Client: Which surface of the target does this minibinder cover? The target is the flagellar protein FliS from Tissierella, and the binder has 75 residues.

Target sequence: MECITLEKKVMSTNDWGLIALLHEGLMERFEESLQAIEEKNNDKLSILINNSRDILTELLVTFREKDELSTNLRSLYLYTNKLITEAQIKKDPTFFRKAIDVINPIYIGFKGLELKEEPNIVSGLTYGKGNLEEHNIKSGKIFQG

Starting binder sequence: MSEKEKKLEALFAQMEEVGDKLDDGEISSSEAIREAVDIFAKLRTFLIKNGGDDEEFEKAAEAFEAFIEKAAEEQ

Backbone model:
Amino acid sequence: MECITLEKKVMSTNDWGLIALLHEGLMERFEESLQAIEEKNNDKLSILINNSRDILTELLVTFREKDELSTNLRSLYLYTNKLITEAQIKKDPTFFRKAIDVINPIYIGFKGLELKEEPNIVSGLTYGKGNLEEHNIKSGKIFQG
Amino acid sequence: MSEKEKKLEALFAQMEEVGDKLDDGEISSSEAIREAVDIFAKLRTFLIKNGGDDEEFEKAAEAFEAFIEKAAEEQ
């Protein structure tokens, strides 16, 4: 159901859009964590925070290069990780709201880039005659700034 | 003006320059968005490291989000 919708989004976007989906998923987990705190459901909160840390780890790996943009983005993701730890320790949903405020503008930036580029699947159907120009799809051009 | 305020002012000026280049046709909307994301990441990181307050955080985010919305609309 919801998985089918996510699959459609992934199949219809480019690498910027895939990064934006990670940020969207992260913010959804933060909103669910807010609710878990209000419900005093610490088991649910722990699961959601673990899922959030997994997404943050994927973003840190995605932006592992030493260029200035990647370095600054990693600093923001590490700060976000600190905020959700504080939220859990203090049972204070305000820290999740702050985490969303850090992530949302970054999400908006990557959505803007998504709108300006072709979907990956269109690239994967490059006539069959050009054959596997796969390095354009896998390349670090998204991450080289 | 403090060193913090001078740096913030310089970063906001950089984003304004990107907007001017876009308006003048010197760069594409894709290039403008890429530059704006880079500048915003610097701005946010600087504020976190230098004790930025909630107002400074919000001002930076609002300016950036407005920029991206305009640039993404393909004027």

Consultant: It covers a helical face of FliS, where leucines, an isoleucine, a proline and glycines form a largely nonpolar patch with charged residues nearby. The binder lays its second and third helices across it. All the structures and binding changes here are computed predictions, not experimental observations. Each variant is compared with the working design, meaning the best one so far.

Client: What does Glu65Gly do in the binder's third helix?

Consultant: It is predicted to bind far worse. Glu65 rests against the target's Pro105 and Ile108, whereas the glycine variant has no reliable placement. Glycine removes the side chain and tends to destabilize helices, and either effect could contribute.

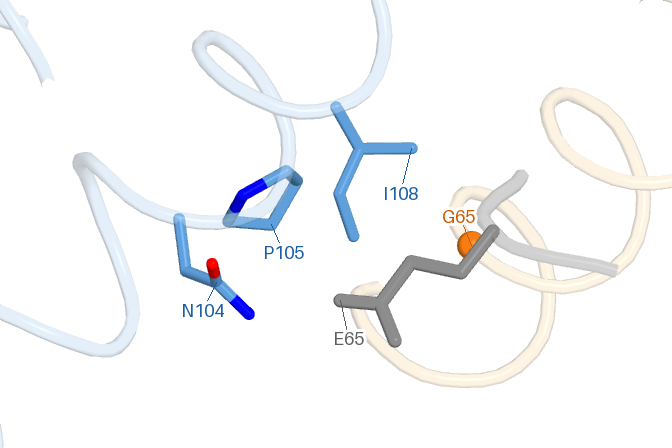
Glu65Gly is shown near target Asn104, Pro105 and Ile108, with the old side chain gray, the new residue orange and target residues blue. The close-ups each come from a single predicted structure, whose polar contacts are dashed; only those that persist from model to model count as bonds in the text.

Client: And Arg34Glu, in the second helix?

Consultant: That is a predicted loss. Both side chains touch the target's Leu113, but only arginine forms a salt bridge with its Glu117. Turning an attraction into a possible repulsion is a plausible cause.

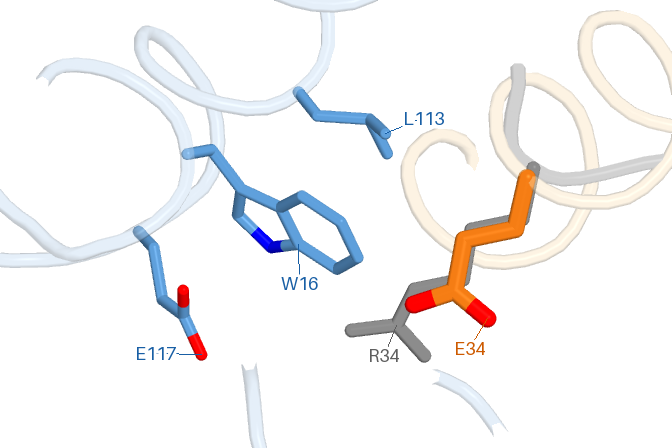
Arg34Glu is shown with target Trp16, Leu113 and Glu117.

Client: How about Lys42Glu, farther along that helix?

Consultant: It is predicted to be harmless, with about the same result as the working design, so Lys42 stays. The lysine lies against the target's Glu68 and forms a salt bridge with it, while glutamate puts two negative charges close together. The contacts do not explain why this is tolerated, though water may screen the pair.

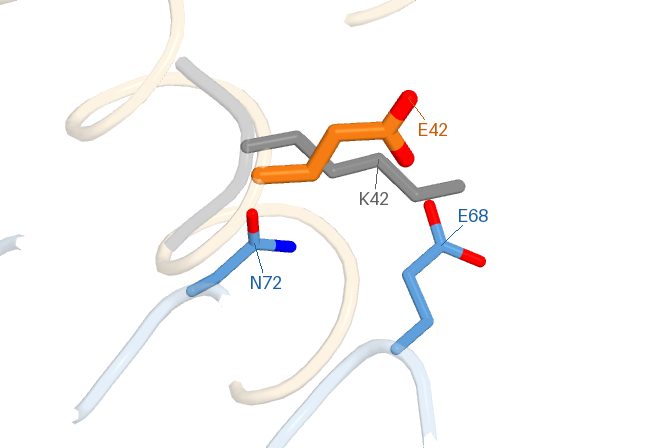
Lys42Glu appears beside target Glu68 and Asn72.

Client: What happens with Ser29Lys?

Consultant: Computed binding goes down sharply. Ser29, in the second helix, makes a hydrogen bond to the target's Lys116, and with lysine there the binder's position becomes uncertain. A long, positive side chain probably sits poorly next to another lysine.

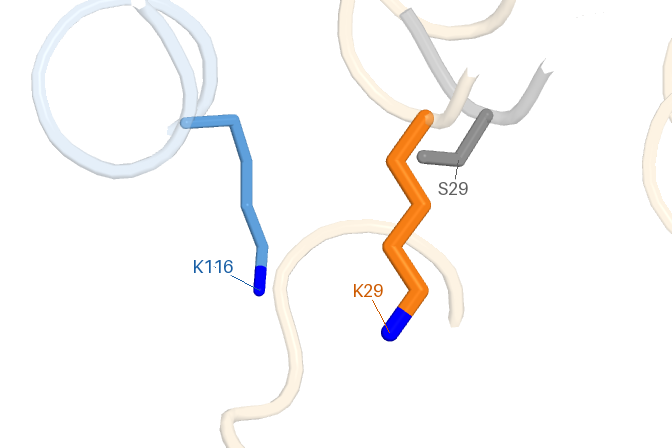
Ser29Lys is drawn with target Lys116.

Client: What about Ile33Val, one turn along?

Consultant: The predicted loss is large. Ile33 sits against the target's Gly112 and Leu113, and the valine variant has no dependable bound arrangement. Because glycine has no side chain, the binder must reach toward the target's backbone to touch it, and valine may fall short.

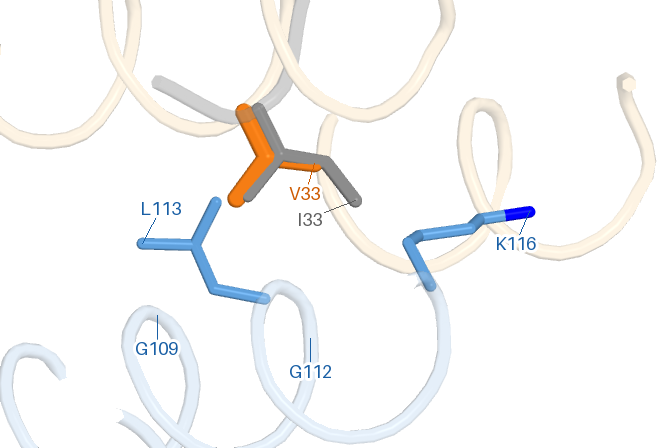
Ile33Val is shown among target Gly109, Gly112, Leu113 and Lys116.

Client: And the same replacement in the third helix, Ile68Val?

Consultant: This one is predicted to bind better, and it becomes the working design. Valine keeps isoleucine's contacts with the target's Ile108 and Gly109, while elsewhere the binder's Ser29 loses its hydrogen bond to target Lys116. Those changes do not explain the gain, though the smaller side chain might let the helices settle differently.

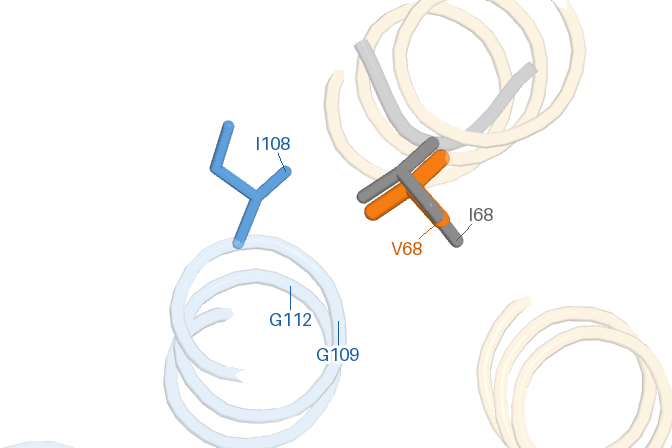
Ile68Val appears with target Ile108, Gly109 and Gly112.

Client: With Val68 in place, how does Ala72Tyr fare?

Consultant: The modelled interface deteriorates badly. This third-helix position keeps its backbone hydrogen bond to the target's Lys116, and the ring adds contact with target Leu115. The bulk may carry a cost that the contacts do not reveal.

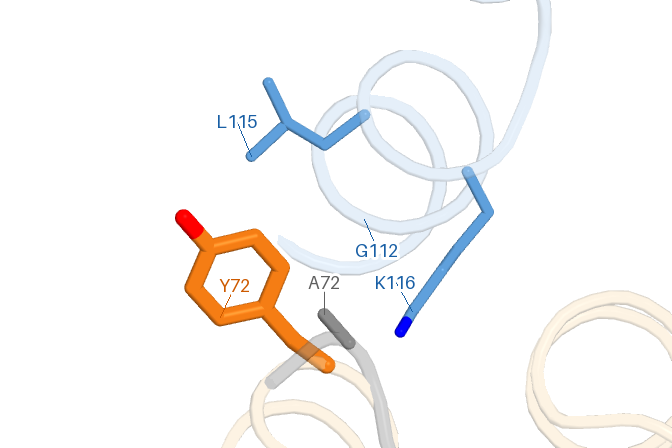
Ala72Tyr is drawn beside target Gly112, Leu115 and Lys116.

Client: What does Val37Ala do in the second helix?

Consultant: It is predicted to be very harmful. Val37 covers the target's Gly109, and with alanine no trustworthy complex emerges. A lone methyl group may leave a gap over the glycine.

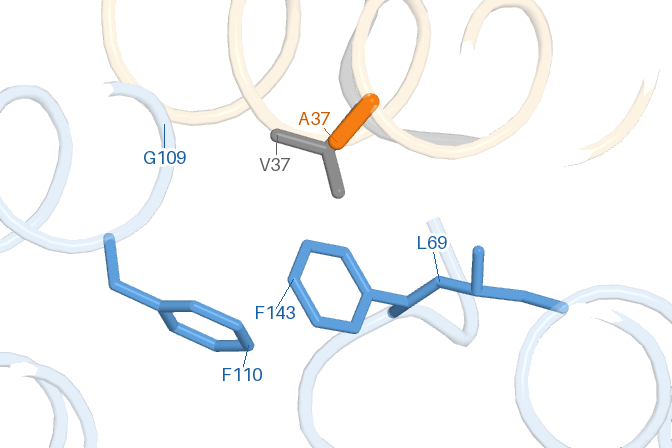
Val37Ala is shown with target Leu69, Gly109, Phe110 and Phe143.

Client: And Val37Tyr?

Consultant: That is also predicted to bind far worse. The valine's fit against target Gly109 again gives way to an uncertain placement. Since both a smaller and a larger residue fare badly, I infer a space that closely matches valine.

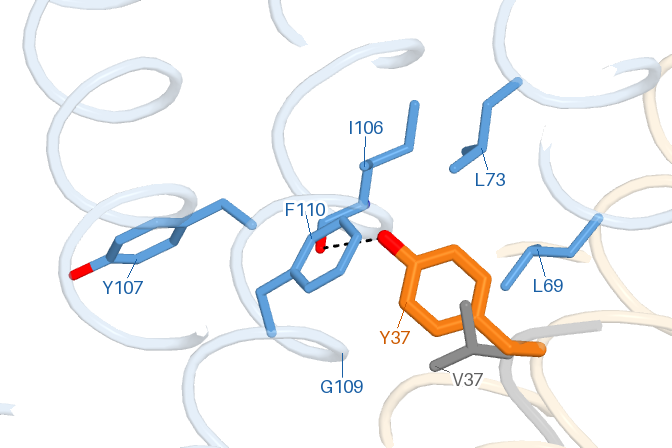
Val37Tyr appears among target Leu69, Leu73, Ile106, Tyr107, Gly109 and Phe110.

Client: What about Gln75Phe, at the binder's C-terminus?

Consultant: Computed binding goes down a long way. Gln75, in the terminal loop, only grazes the target's Lys116. Phe75 gains a backbone hydrogen bond to that lysine, but the binder's Glu74 loses its own. This exchange hardly explains so large an effect, though leaving a nonpolar ring without a packing partner may contribute.

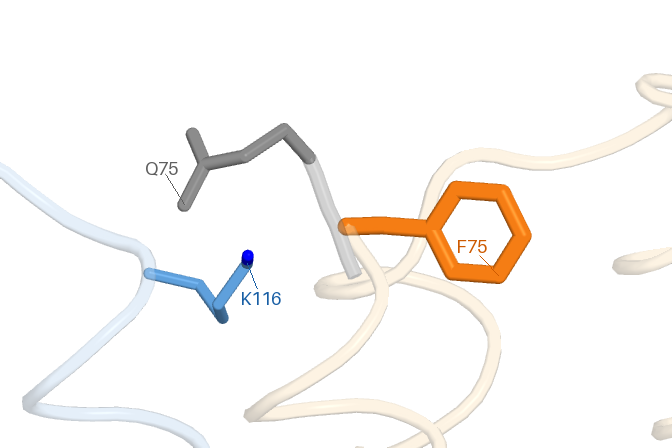
Gln75Phe is shown near target Lys116.

Client: How does Ala61Ile turn out in the third helix?

Consultant: It brings a large predicted loss. Either residue touches the target's Pro105, but with isoleucine the binder's Glu65 loses contact with that proline, and its Arg44 loses a hydrogen bond to the backbone of target Asp101. The extra bulk seems to push neighbouring contacts apart.

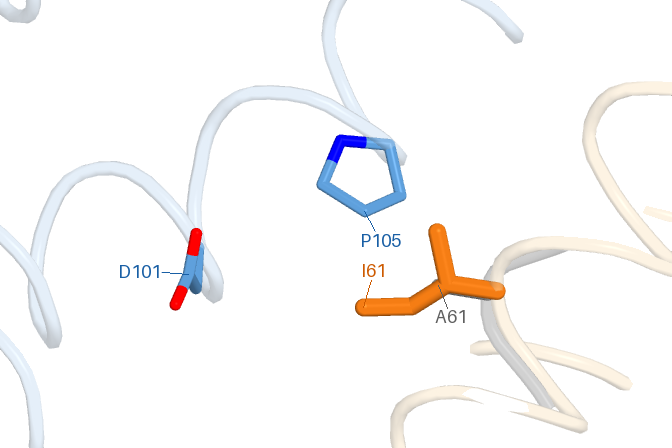
Ala61Ile is drawn with target Asp101 and Pro105.

Client: And Ala41Gln, in the second helix?

Consultant: It is predicted to bind much worse. Ala41 lightly brushes the target's Leu69, Asn72, Leu73 and Leu76, and the glutamine variant cannot be placed with confidence. A longer, polar side chain probably finds too little room among those leucines. Light contact need not mean spare space.

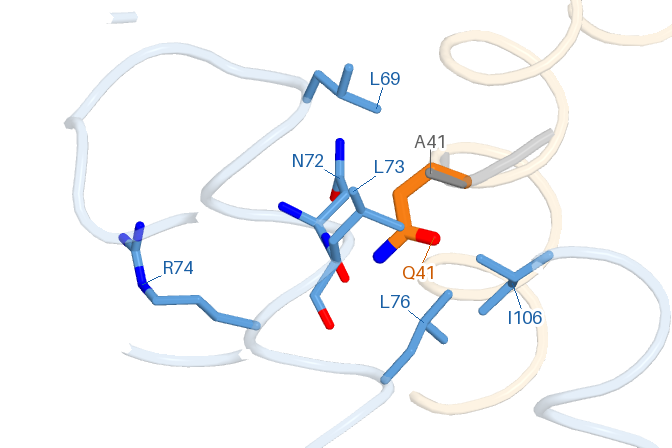
Ala41Gln is laid onto the earlier design's pose, with target residues including Leu69, Asn72, Leu73 and Leu76.

Client: What does Glu65Thr give?

Consultant: The modelled interface deteriorates. Threonine touches the target's Pro105 and Ile108 just as glutamate does, so the contacts offer no clear reason. Its branching close to the backbone may suit the helix less well.

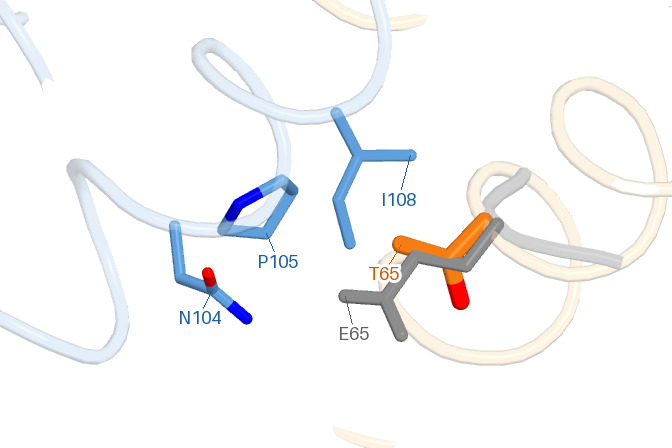
Glu65Thr appears beside target Asn104, Pro105 and Ile108.

Client: What about Ile48Tyr, in the second helix?

Consultant: That replacement is predicted to be very harmful. Both residues lie against the target's Tyr79, so the ring gains no new partner. It may simply be too large to fit comfortably there.

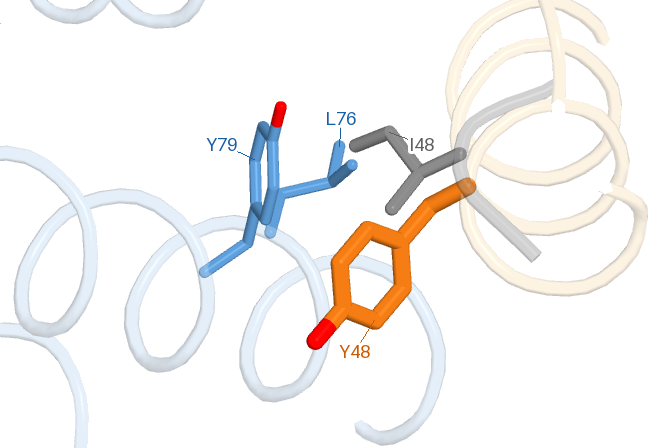
Ile48Tyr is shown with target Leu76 and Tyr79.

Client: How does Glu65Lys compare with the working design?

Consultant: It is predicted to bind worse. Lysine preserves the contacts with target Pro105 and Ile108, and the binder's Arg44 even gains one with target Val102. The reversed charge could matter, but no contact shows how.

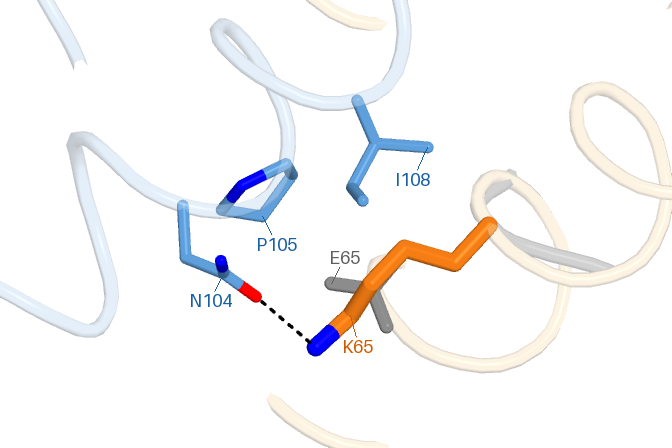
Glu65Lys is shown with the old binder laid onto the new pose, beside target Asn104, Pro105 and Ile108.

Client: And Glu65Arg?

Consultant: Here the predicted loss is large. Arginine still reaches the target's Ile108 but no longer its Pro105. Threonine and lysine keep both contacts and cost less than arginine or glycine, which suggests that covering the proline is part of this position's job. Glu65 stays.

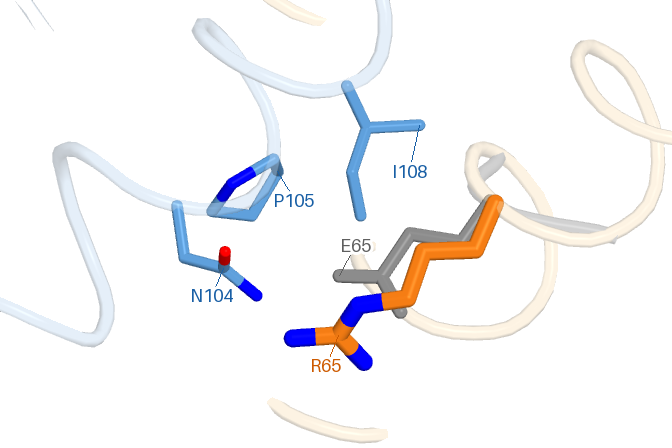
Glu65Arg is drawn near target Asn104, Pro105 and Ile108.

Client: What happens with Arg34Tyr?

Consultant: The modelled interface improves, and Tyr34 joins Val68 in the working design. Just before this replacement, Arg34 makes only glancing contact with the target's Trp16 and Leu113, without its earlier salt bridge. Tyrosine nestles against both, and against target Leu69 too. A broad ring probably covers this nonpolar patch better than either arginine or glutamate.

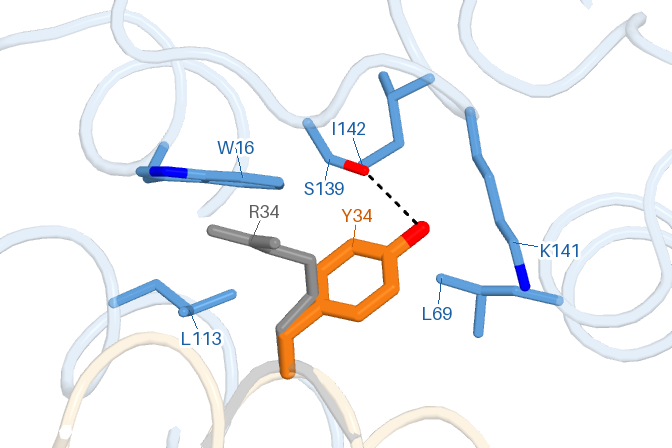
Arg34Tyr appears with target residues including Trp16, Leu69 and Leu113.

Client: What about Ile48Thr?

Consultant: Computed binding goes up, so Thr48 is carried forward. Threonine keeps isoleucine's contact with the target's Tyr79, while the binder's Arg44 loses its hydrogen bond to the backbone of target Asp101. The contacts leave the gain unexplained. Taken with Ile48Tyr, it suggests that a compact side chain suits this position.

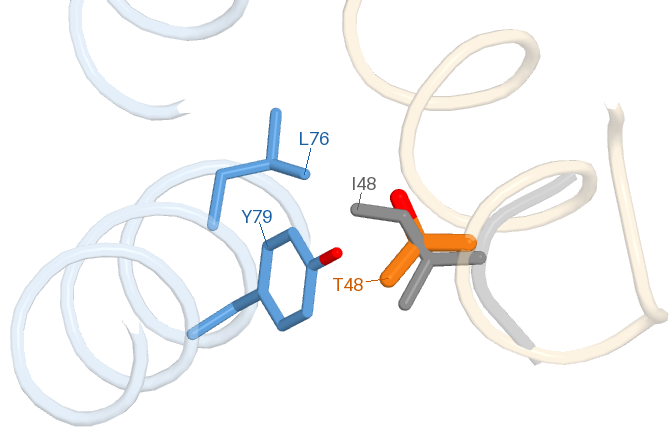
Ile48Thr is shown beside target Leu76 and Tyr79.

Client: Which design comes out best overall?

Consultant: The one carrying Arg34Tyr + Ile48Thr + Ile68Val. It is predicted to bind far better than the starting design, and its interface is modelled with confidence.

Final binder sequence: MSEKEKKLEALFAQMEEVGDKLDDGEISSSEAIYEAVDIFAKLRTFLTKNGGDDEEFEKAAEAFEAFVEKAAEEQ

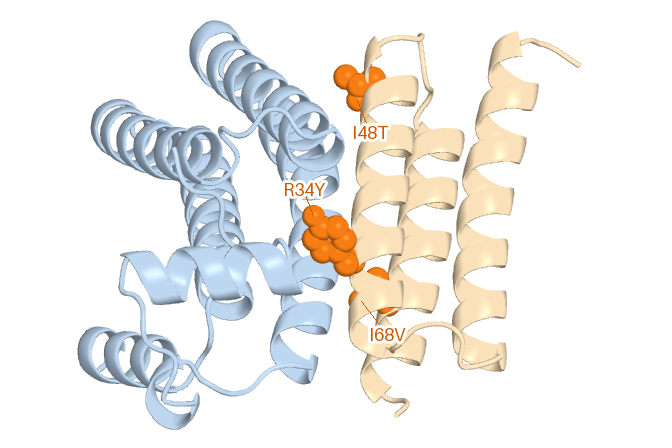
The whole final complex is shown with the target pale blue, the binder pale orange and the side chains from Arg34Tyr + Ile48Thr + Ile68Val as orange spheres.

Client: So what does this target want from a binder?

Consultant: The predictions favor closely sized nonpolar side chains over the target helix running from Pro105 to Leu113. The binder's Ile33 covers target Gly112 and Leu113, its Val37 covers Gly109, and its Val68 meets Ile108 and Gly109. Size preferences are local, since trimming isoleucine to valine is predicted to be helpful at position 68 and very harmful at 33. The binder's Phe40 and Phe64 also lie on this helix, though no variant tests them.

Around that core, the predictions favor a tyrosine at binder position 34, reaching the target's Trp16, Leu69 and Leu113, and a glutamate at 65, lying across its Pro105 and Ile108. They also favor small residues on the binder at Ser29, Ala41, Thr48, Ala61 and Ala72.

They argue against adding bulk at those small positions, shrinking or enlarging Val37, putting glycine at 65, or ending the chain with phenylalanine. Individual polar contacts are a less dependable guide: the binder's Lys42 salt bridge appears dispensable, and some predicted gains come despite a lost hydrogen bond. On this surface, the predictions favor a close fit over simply adding contacts.